Mutating a minibinder against a bacterial MPN domain-containing protein

The target is an MPN domain-containing protein from bacteria.

Target sequence: MRITIQKSEFEKIYNYALLQLPDEACGLIAGYDKEDGSREIRKVYLLTNTDHTNEHFSIDPREQLQAVREMRAEGLKPLGNWHSHPETPSRPSEEDKRLANDPNASYLILSLEEKEKPVLNAFHVESVNGDKVVRKEELVIVQEVENG

Starting binder sequence: MLSEEERRLLRELYEALVEAGDDWDAAMDVYERFADRSPDMSSEEVDEMFQIFWSYLLDQSRRQNQ

Backbone model:
């Protein structure tokens, strides 16, 4: 699947993840599934990681609920979630895979292993015979188009 | 590890969301009742509530696109 995210939304994730260091940052993503089979991330949500660790994240259920109400009010589809890896690459950990229970969700991981060179990747995770299988998706950061 | 009480509450949440189905307002009211109790819940129970609700939302989005 090809997934797009506007540069301004990517920068929101990056700047927030830097501010949360050394903790993992997390949140939600919303947008649209398009007729050509691609996915457009129109809005990211920056939520509180209640675990306060660099290895795990837990999203506050009240913040989740408020974000979902905003998605509905704006006509945006819930697409998945994102989180950061302060010290490891942009790949799902074993814990990330165990917690990834929806094969239709996009799971975005931002690596700050090199803080000035962030790496954002998107993944799908599905269960095949009880094993979690990860597929990396084509994530493209796009510029906003201005009409003159 | 989840206690018996925690497992019962998660089952109640799951079943209530299934019963709400595509009734968005009912589903939101259901989840809000459980979310309001989250300060008294273990981290493990909160994580499971998040997953149950998220799966419900994504399933509803798929149904609307069919």
């Amino acid at each position: 699947m090809r997934i797009t995210i506007q540069k301004s939304e990517f920068e929101k994730i990056y700047n927030y993840a830097l501010l949360q260091l050394p903790d993992e940052a997390c949140g939600l993503i919303a947008g649209y599934d398009k007729e050509d089979g691609s996915r457009e991330i129109r809005k990211v949500y920056l939520l509180t990681n209640t675990d306060h660790t660099n290895e795990h994240f837990s999203i506050d259920p009240r913040e989740q609920l408020q974000a979902v109400r905003e998605m509905r009010a704006e006509g945006l589809k819930p697409l998945g979630n994102w989180h950061s890896h302060p010290e490891t690459p942009s790949r799902p950990s074993e814990e990330d895979k165990r917690l990834a229970n929806d094969p239709n969700a996009s799971y975005l991981i931002l690596s700050l292993e090199e803080k000035e060179k962030p790496v954002l990747n998107a993944f799908h995770v599905e269960s095949v015979n009880g094993d979690k299988v990860v597929r990396k998706e084509e994530l493209v950061i796009v510029q906003e188009v201005e009409n003159g | 590890m989840l206690s018996e009480e925690e497992r019962r509450l998660l089952r109640e949440l799951y079943e209530a969301l299934v019963e709400a189905g595509d009734d968005w307002d009912a589903a939101m009211d259901v989840y809000e009742r459980f979310a309001d109790r989250s300060p008294d819940m273990s981290s493990e129970e909160v994580d499971e509530m998040f997953q149950i609700f998220w799966s419900y939302l994504l399933d509803q989005s798929r149904r609307q696109n069919q």

Every structure and binding outcome here is a computed prediction, and nothing has been measured.

Q: What happens when the binder's serine 55, in helix 3, is mutated to arginine?

A: The design scores far above the start and becomes the working design. Ser55 only grazes target Asp102, and Arg55 has no stable partner, so its own contacts do not explain the gain. Elsewhere, binder Ala35 and Trp54 pick up target Arg62 and Leu79 respectively, while binder Arg62 loses its salt bridge to Asp102.

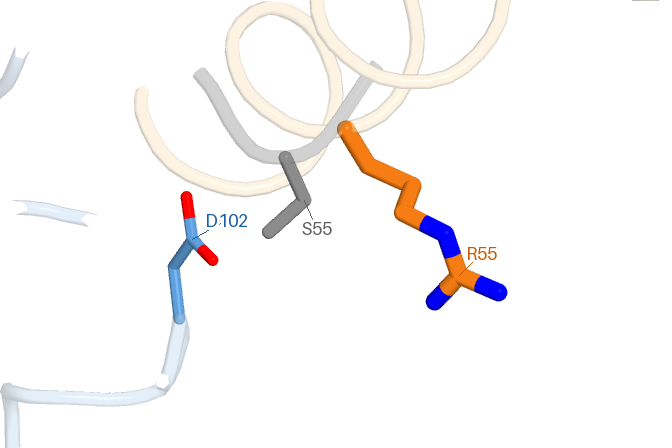
Serine 55 (gray) to arginine (orange), with target Asp102 in blue. Throughout, dashed lines are the polar contacts of just the one model drawn; a bond that most other predictions lack is treated as absent in the text.

Q: How do leucine 57 to valine and leucine 58 to arginine, both in helix 3, fare together?

A: They score above the working design, and both are kept. Val57 retains leucine's contact with target Val68 and adds Pro78. Where Leu58 merely rests against target Asp102, Arg58 forms a salt bridge. A positive charge plausibly suits this acidic neighbor, though neither mutation is tested alone.

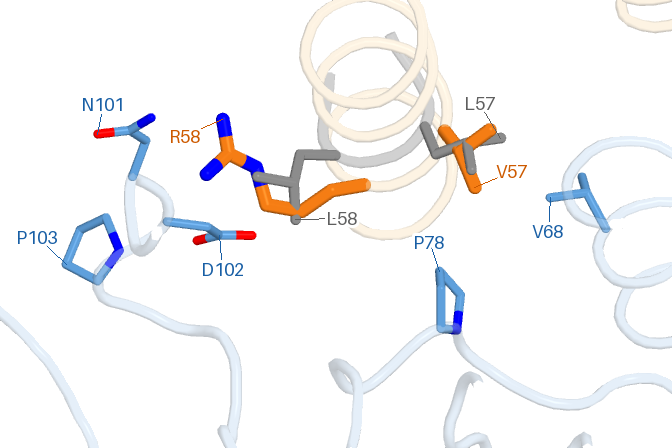
Leucine 57 to valine and leucine 58 to arginine, with target Val68, Pro78 and Asp102.

Q: What does serine 61 to alanine, late in helix 3, do?

A: It scores about level with the working design and is not kept. Both side chains lie against target Pro78, suggesting that the serine hydroxyl adds little.

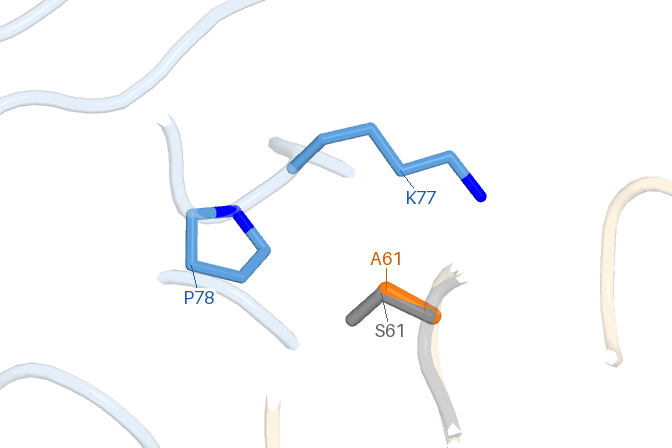
Serine 61 to alanine, with target Lys77 and Pro78.

Q: What follows from phenylalanine 50 to leucine with tryptophan 54 to asparagine, midway along helix 3?

A: The pair scores far below the working design and is dropped. Leu50 keeps target Ile59 and Gln64 but trades Leu28 for Pro61. Asn54 hydrogen-bonds to target Gln64, giving up tryptophan's contacts with Pro78, Leu79, Gly80 and Asp102. New polar contacts appear elsewhere, but apparently cannot replace the lost aromatic surface.

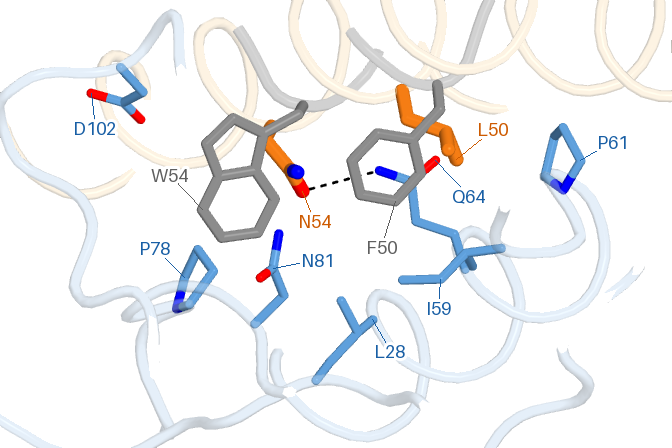
Phenylalanine 50 to leucine and tryptophan 54 to asparagine, with target Leu28, Ile59, Gln64 and Pro78.

Q: How does alanine 35 to isoleucine, in helix 2, fare with valine 57 to isoleucine?

A: This design scores below the working design, which stands. Ile35 still meets target Pro61 and Arg62, and Ile57 still meets target Val68 and Pro78. However, binder Ser38 and Met49 lose touch with Pro61, so the extra bulk may disturb the fit around that proline.

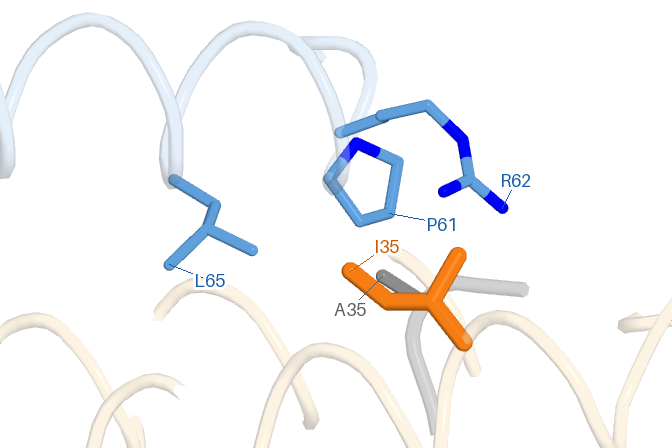
Alanine 35 to isoleucine, with target Pro61, Arg62 and Leu65.

Q: What about phenylalanine 50 to threonine with glutamine 64 to methionine, both in the binder's helix 3?

A: The result scores above the working design and replaces it. Thr50 keeps target Ile59 and Gln64, including a backbone hydrogen bond to the latter, and exchanges Leu28 for Pro61. Binder position 64 only brushes target Arg72 before and after. Leu50 makes the same exchange as Thr50, hinting that Asn54 accounts for the earlier drop. The present gain cannot be assigned to either mutation alone.

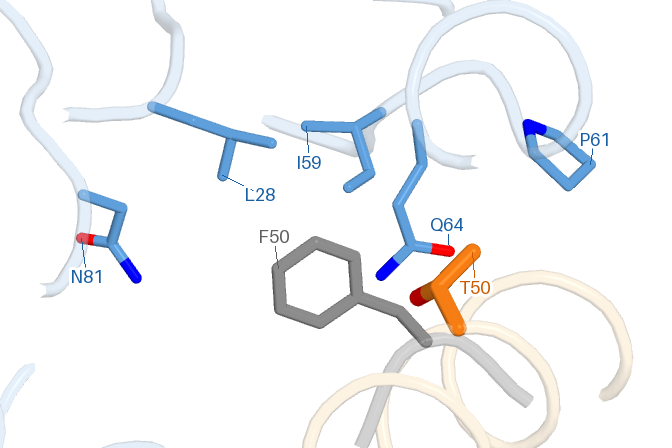
Phenylalanine 50 to threonine, with target Leu28, Ile59, Pro61 and Gln64.

Q: Where does methionine 28 to glutamate, in helix 2, land when paired with tryptophan 54 to phenylalanine?

A: It scores below the working design, and neither mutation is kept. Glu28 preserves methionine's contact with target Leu65 and adds a salt bridge to Arg69. Phe54 keeps target Leu28, Pro78 and Gly80 and adds Met71. Binder Phe53 and Ser61, however, lose target Gln64 and Pro78 respectively, so helix 3 may sit less snugly.

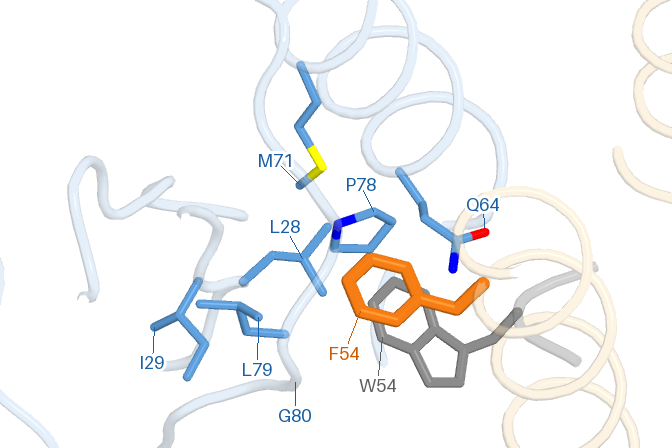
Tryptophan 54 to phenylalanine, with target Leu28, Met71, Pro78 and Gly80.

Q: What is the effect of aspartate 47 to glutamine, early in helix 3?

A: The design scores about even with the working design, which stays. Gln47 keeps aspartate's hydrogen bond to target Ser58 and also reaches Leu99. The negative charge here seems dispensable.

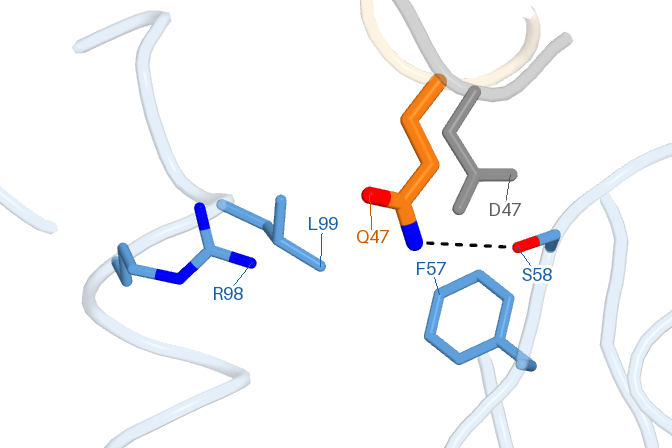
Aspartate 47 to glutamine, with target Ser58 and Leu99.

Q: What if methionine 28 to glutamate accompanies aspartate 47 to glutamine?

A: This too scores about level with the working design and is set aside. Gln47 still bonds to target Ser58, while Glu28 keeps target Leu65 and bridges to Arg69. The bridge brings no evident benefit, perhaps because pulling charges out of water offsets their attraction. With Glu28 seemingly neutral, Phe54 becomes the likelier cause of that earlier pair's decline.

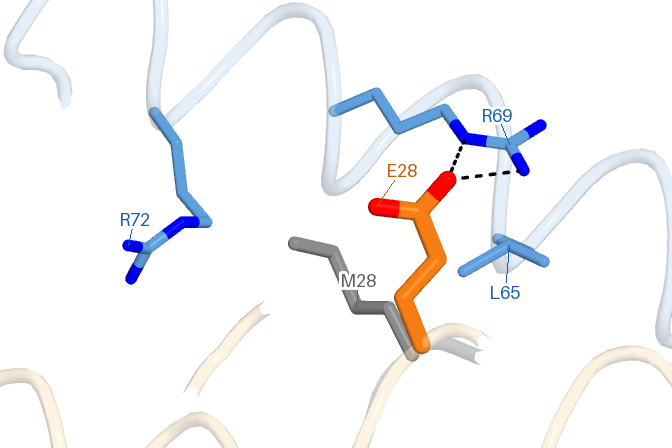
Methionine 28 to glutamate, with target Leu65, Arg69 and Arg72.

Q: How do tryptophan 24 to phenylalanine, in helix 2, and tryptophan 54 to phenylalanine fare?

A: Together they score below the working design and are discarded. Phe24 keeps target Arg72 and adds Val68, while Phe54 meets target Leu28, Pro78 and Gly80 as tryptophan does. The smaller rings may bury less surface, and binder Asp47 now lies near the like charge of target Glu95.

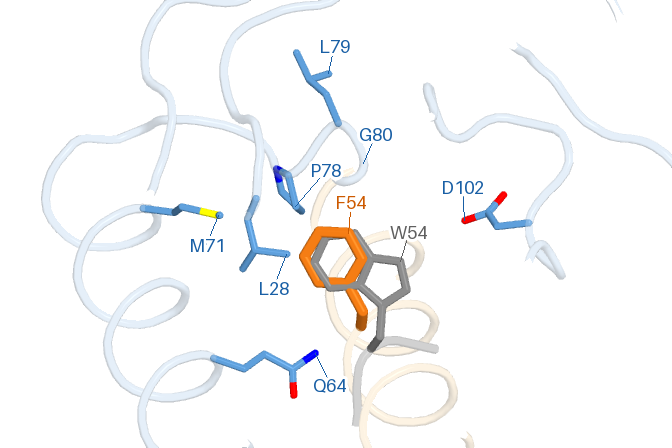
Tryptophan 54 to phenylalanine, with target Leu28, Pro78 and Gly80.

Q: What comes of serine 43 to threonine and serine 61 to arginine, at opposite ends of helix 3?

A: The design scores below the working design and is dropped. Ser43 has no stable partner, and Thr43 only skims target Pro61 and Arg62. Where Ser61 rests on target Pro78, Arg61 bonds to that residue's backbone, bridges to Asp102 and meets Asn104 and Ala105. It also approaches the positive target Arg39, and the binder docks differently, either of which may outweigh the new contacts.

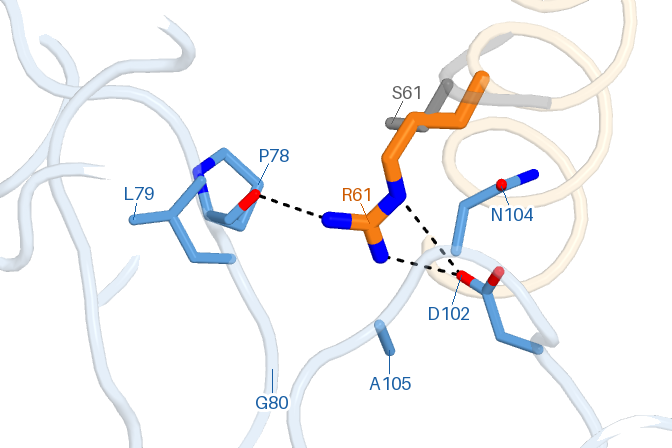
Serine 61 to arginine, with the old binder laid onto the new pose and target Pro78, Asp102, Asn104 and Ala105.

Q: What about tyrosine 31 to histidine in helix 2, with the binder's arginine 62 to proline in helix 3?

A: This pair scores below the working design and is not kept. His31 retains the hydrogen bond to target Gln64 and the contact with Leu65, and bonds to the Pro61 backbone, but lacks tyrosine's packing against Pro61 and Gln64. Binder Pro62 loses arginine's faint touch on target Asn104. Either the smaller ring or proline's tendency to break helices could be responsible.

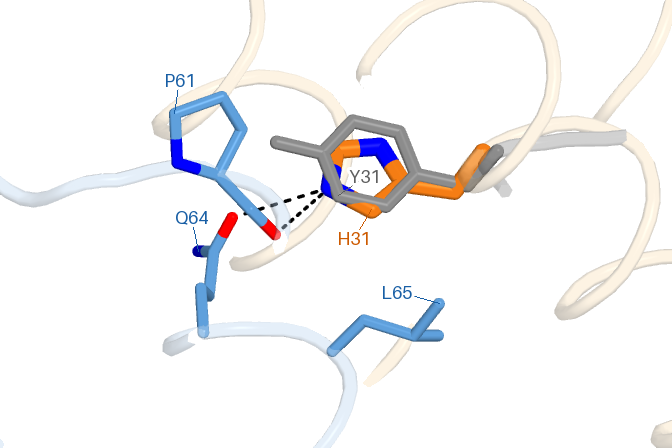
Tyrosine 31 to histidine, with target Pro61, Gln64 and Leu65.

Q: What happens with tryptophan 24 to valine and tryptophan 54 to valine?

A: The result scores far below the working design, so both tryptophans stay. Val24 still meets target Arg72. Val54 keeps target Pro78 and gains Gln64 but loses Leu28 and Gly80, and binder Thr50, Phe53 and Ser61 also shed contacts. Valine is probably too short to fill the space at position 54.

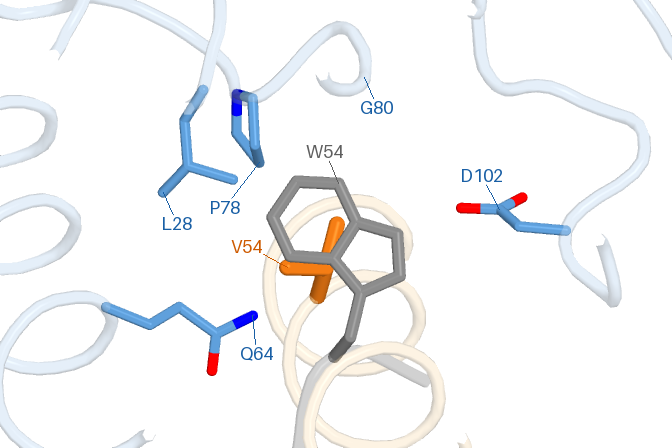
Tryptophan 54 to valine, with target Leu28, Gln64, Pro78 and Gly80.

Q: How do tyrosine 31 to arginine and aspartate 36 to asparagine, both in helix 2, turn out?

A: They score far below the working design and are discarded. Arg31 keeps target Pro61 and Leu65 and still hydrogen-bonds to Gln64, but no longer lies against it. Asn36 reduces a salt bridge with target Arg62 to a hydrogen bond, and binder Met49 and Thr50 lose target Pro61. Looser packing and a more positive face beside the target's arginines may both contribute.

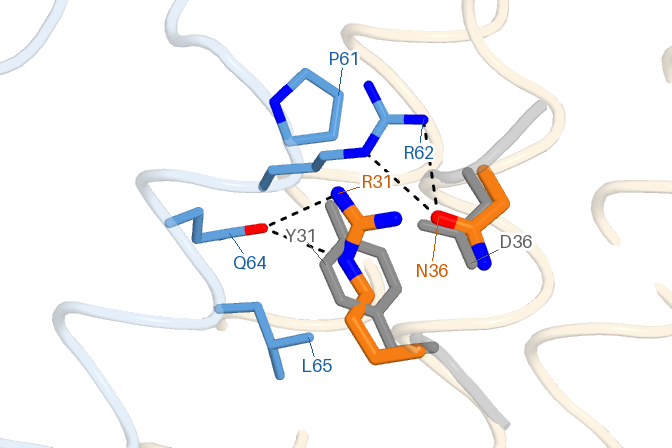
Tyrosine 31 to arginine and aspartate 36 to asparagine, with target Pro61, Arg62, Gln64 and Leu65.

Q: What does tryptophan 54 to phenylalanine do alone?

A: It scores below the working design, and Trp54 stays. Phe54 holds target Pro78 and Gly80 but loses Leu28. The other Phe54 designs keep Leu28 and still decline, so the larger ring's overall fit is a likelier explanation than that single contact.

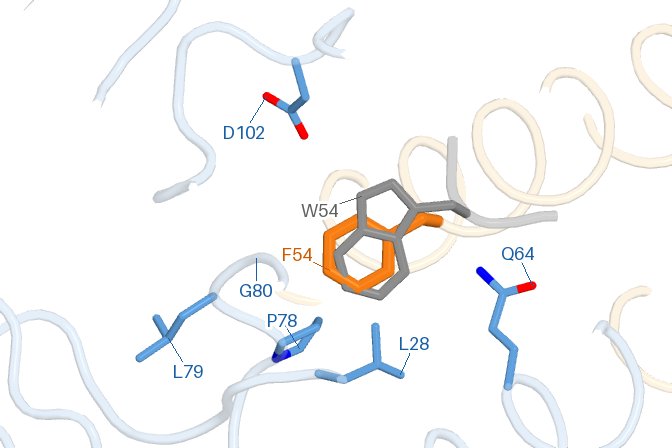
Tryptophan 54 to phenylalanine, with target Leu28, Pro78 and Gly80.

Q: What follows from aspartate 47 to asparagine with phenylalanine 53 to tyrosine, both in helix 3?

A: The pair scores below the working design and is dropped. Asn47 still bonds to target Ser58, and Tyr53 still meets target Gln64, Leu65 and Val68. These unchanged contacts do not explain the loss, although burying a hydroxyl can be costly.

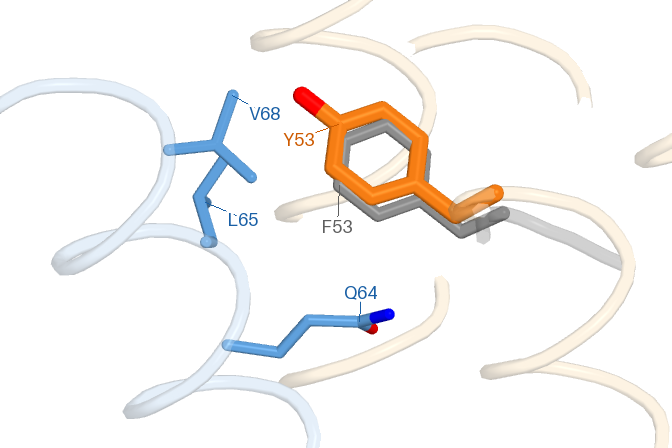
Phenylalanine 53 to tyrosine, with target Gln64, Leu65 and Val68.

Q: How does alanine 35 to arginine fare with aspartate 47 to glutamate?

A: It scores far below the working design and is not kept. Beforehand, Ala35 sits against target Pro61 and Arg62, and Asp47 bonds to target Ser58. The mutant cannot be placed reliably, so its contacts are unknown. Arg35 might crowd the proline and repel the target's arginine, but Glu47 could also contribute.

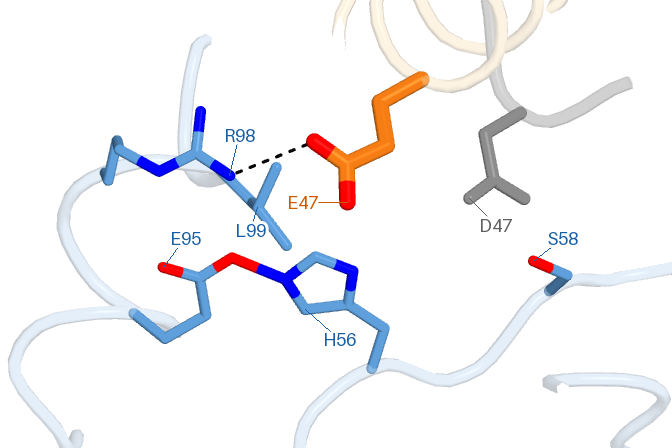
Aspartate 47 to glutamate, with target Ser58, Glu95, Arg98 and Leu99.

The best design overall scores far above the start. It carries serine 55 to arginine, leucine 57 to valine, leucine 58 to arginine, phenylalanine 50 to threonine and glutamine 64 to methionine.

Final binder sequence: MLSEEERRLLRELYEALVEAGDDWDAAMDVYERFADRSPDMSSEEVDEMTQIFWRYVRDQSRRMNQ

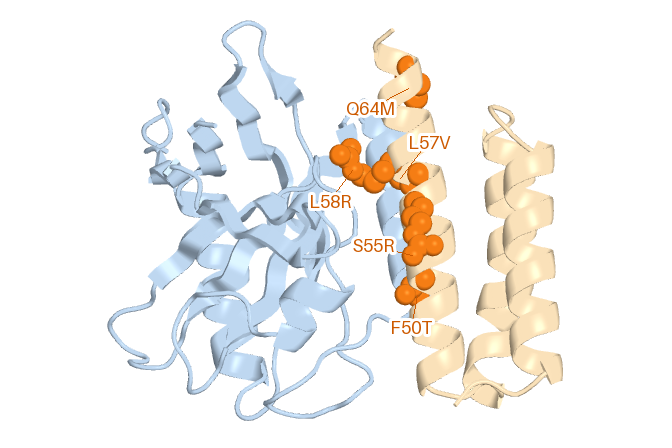
The final complex, with the target pale blue, the binder pale orange and side chains that differ from the start as orange spheres.

The predictions favor a binder whose helices 2 and 3 present an aromatic core: Trp54 against target Leu28, Pro78 and Gly80, Tyr31 against target Pro61, Gln64 and Leu65, and Phe53 against target Gln64, Leu65 and Val68. Compact side chains fit around it, with Ala35 and Thr50 beside target Pro61, and Val57 between target Val68 and Pro78. At the edges, binder Glu32, Asp36 and Arg58 pair with target Arg69, Arg62 and Asp102 respectively, and either aspartate or glutamate's neutral counterpart, glutamine, serves at position 47 opposite target Ser58. Binder Arg55 is strongly favored, for reasons its contacts do not reveal.

The predictions argue most clearly against shrinking binder Trp54. On the less certain evidence of paired mutations, they also disfavor replacing Tyr31, enlarging Ala35, neutralizing Asp36, or placing tyrosine at 53 or arginine at 61. An added salt bridge does not by itself ensure stronger predicted binding.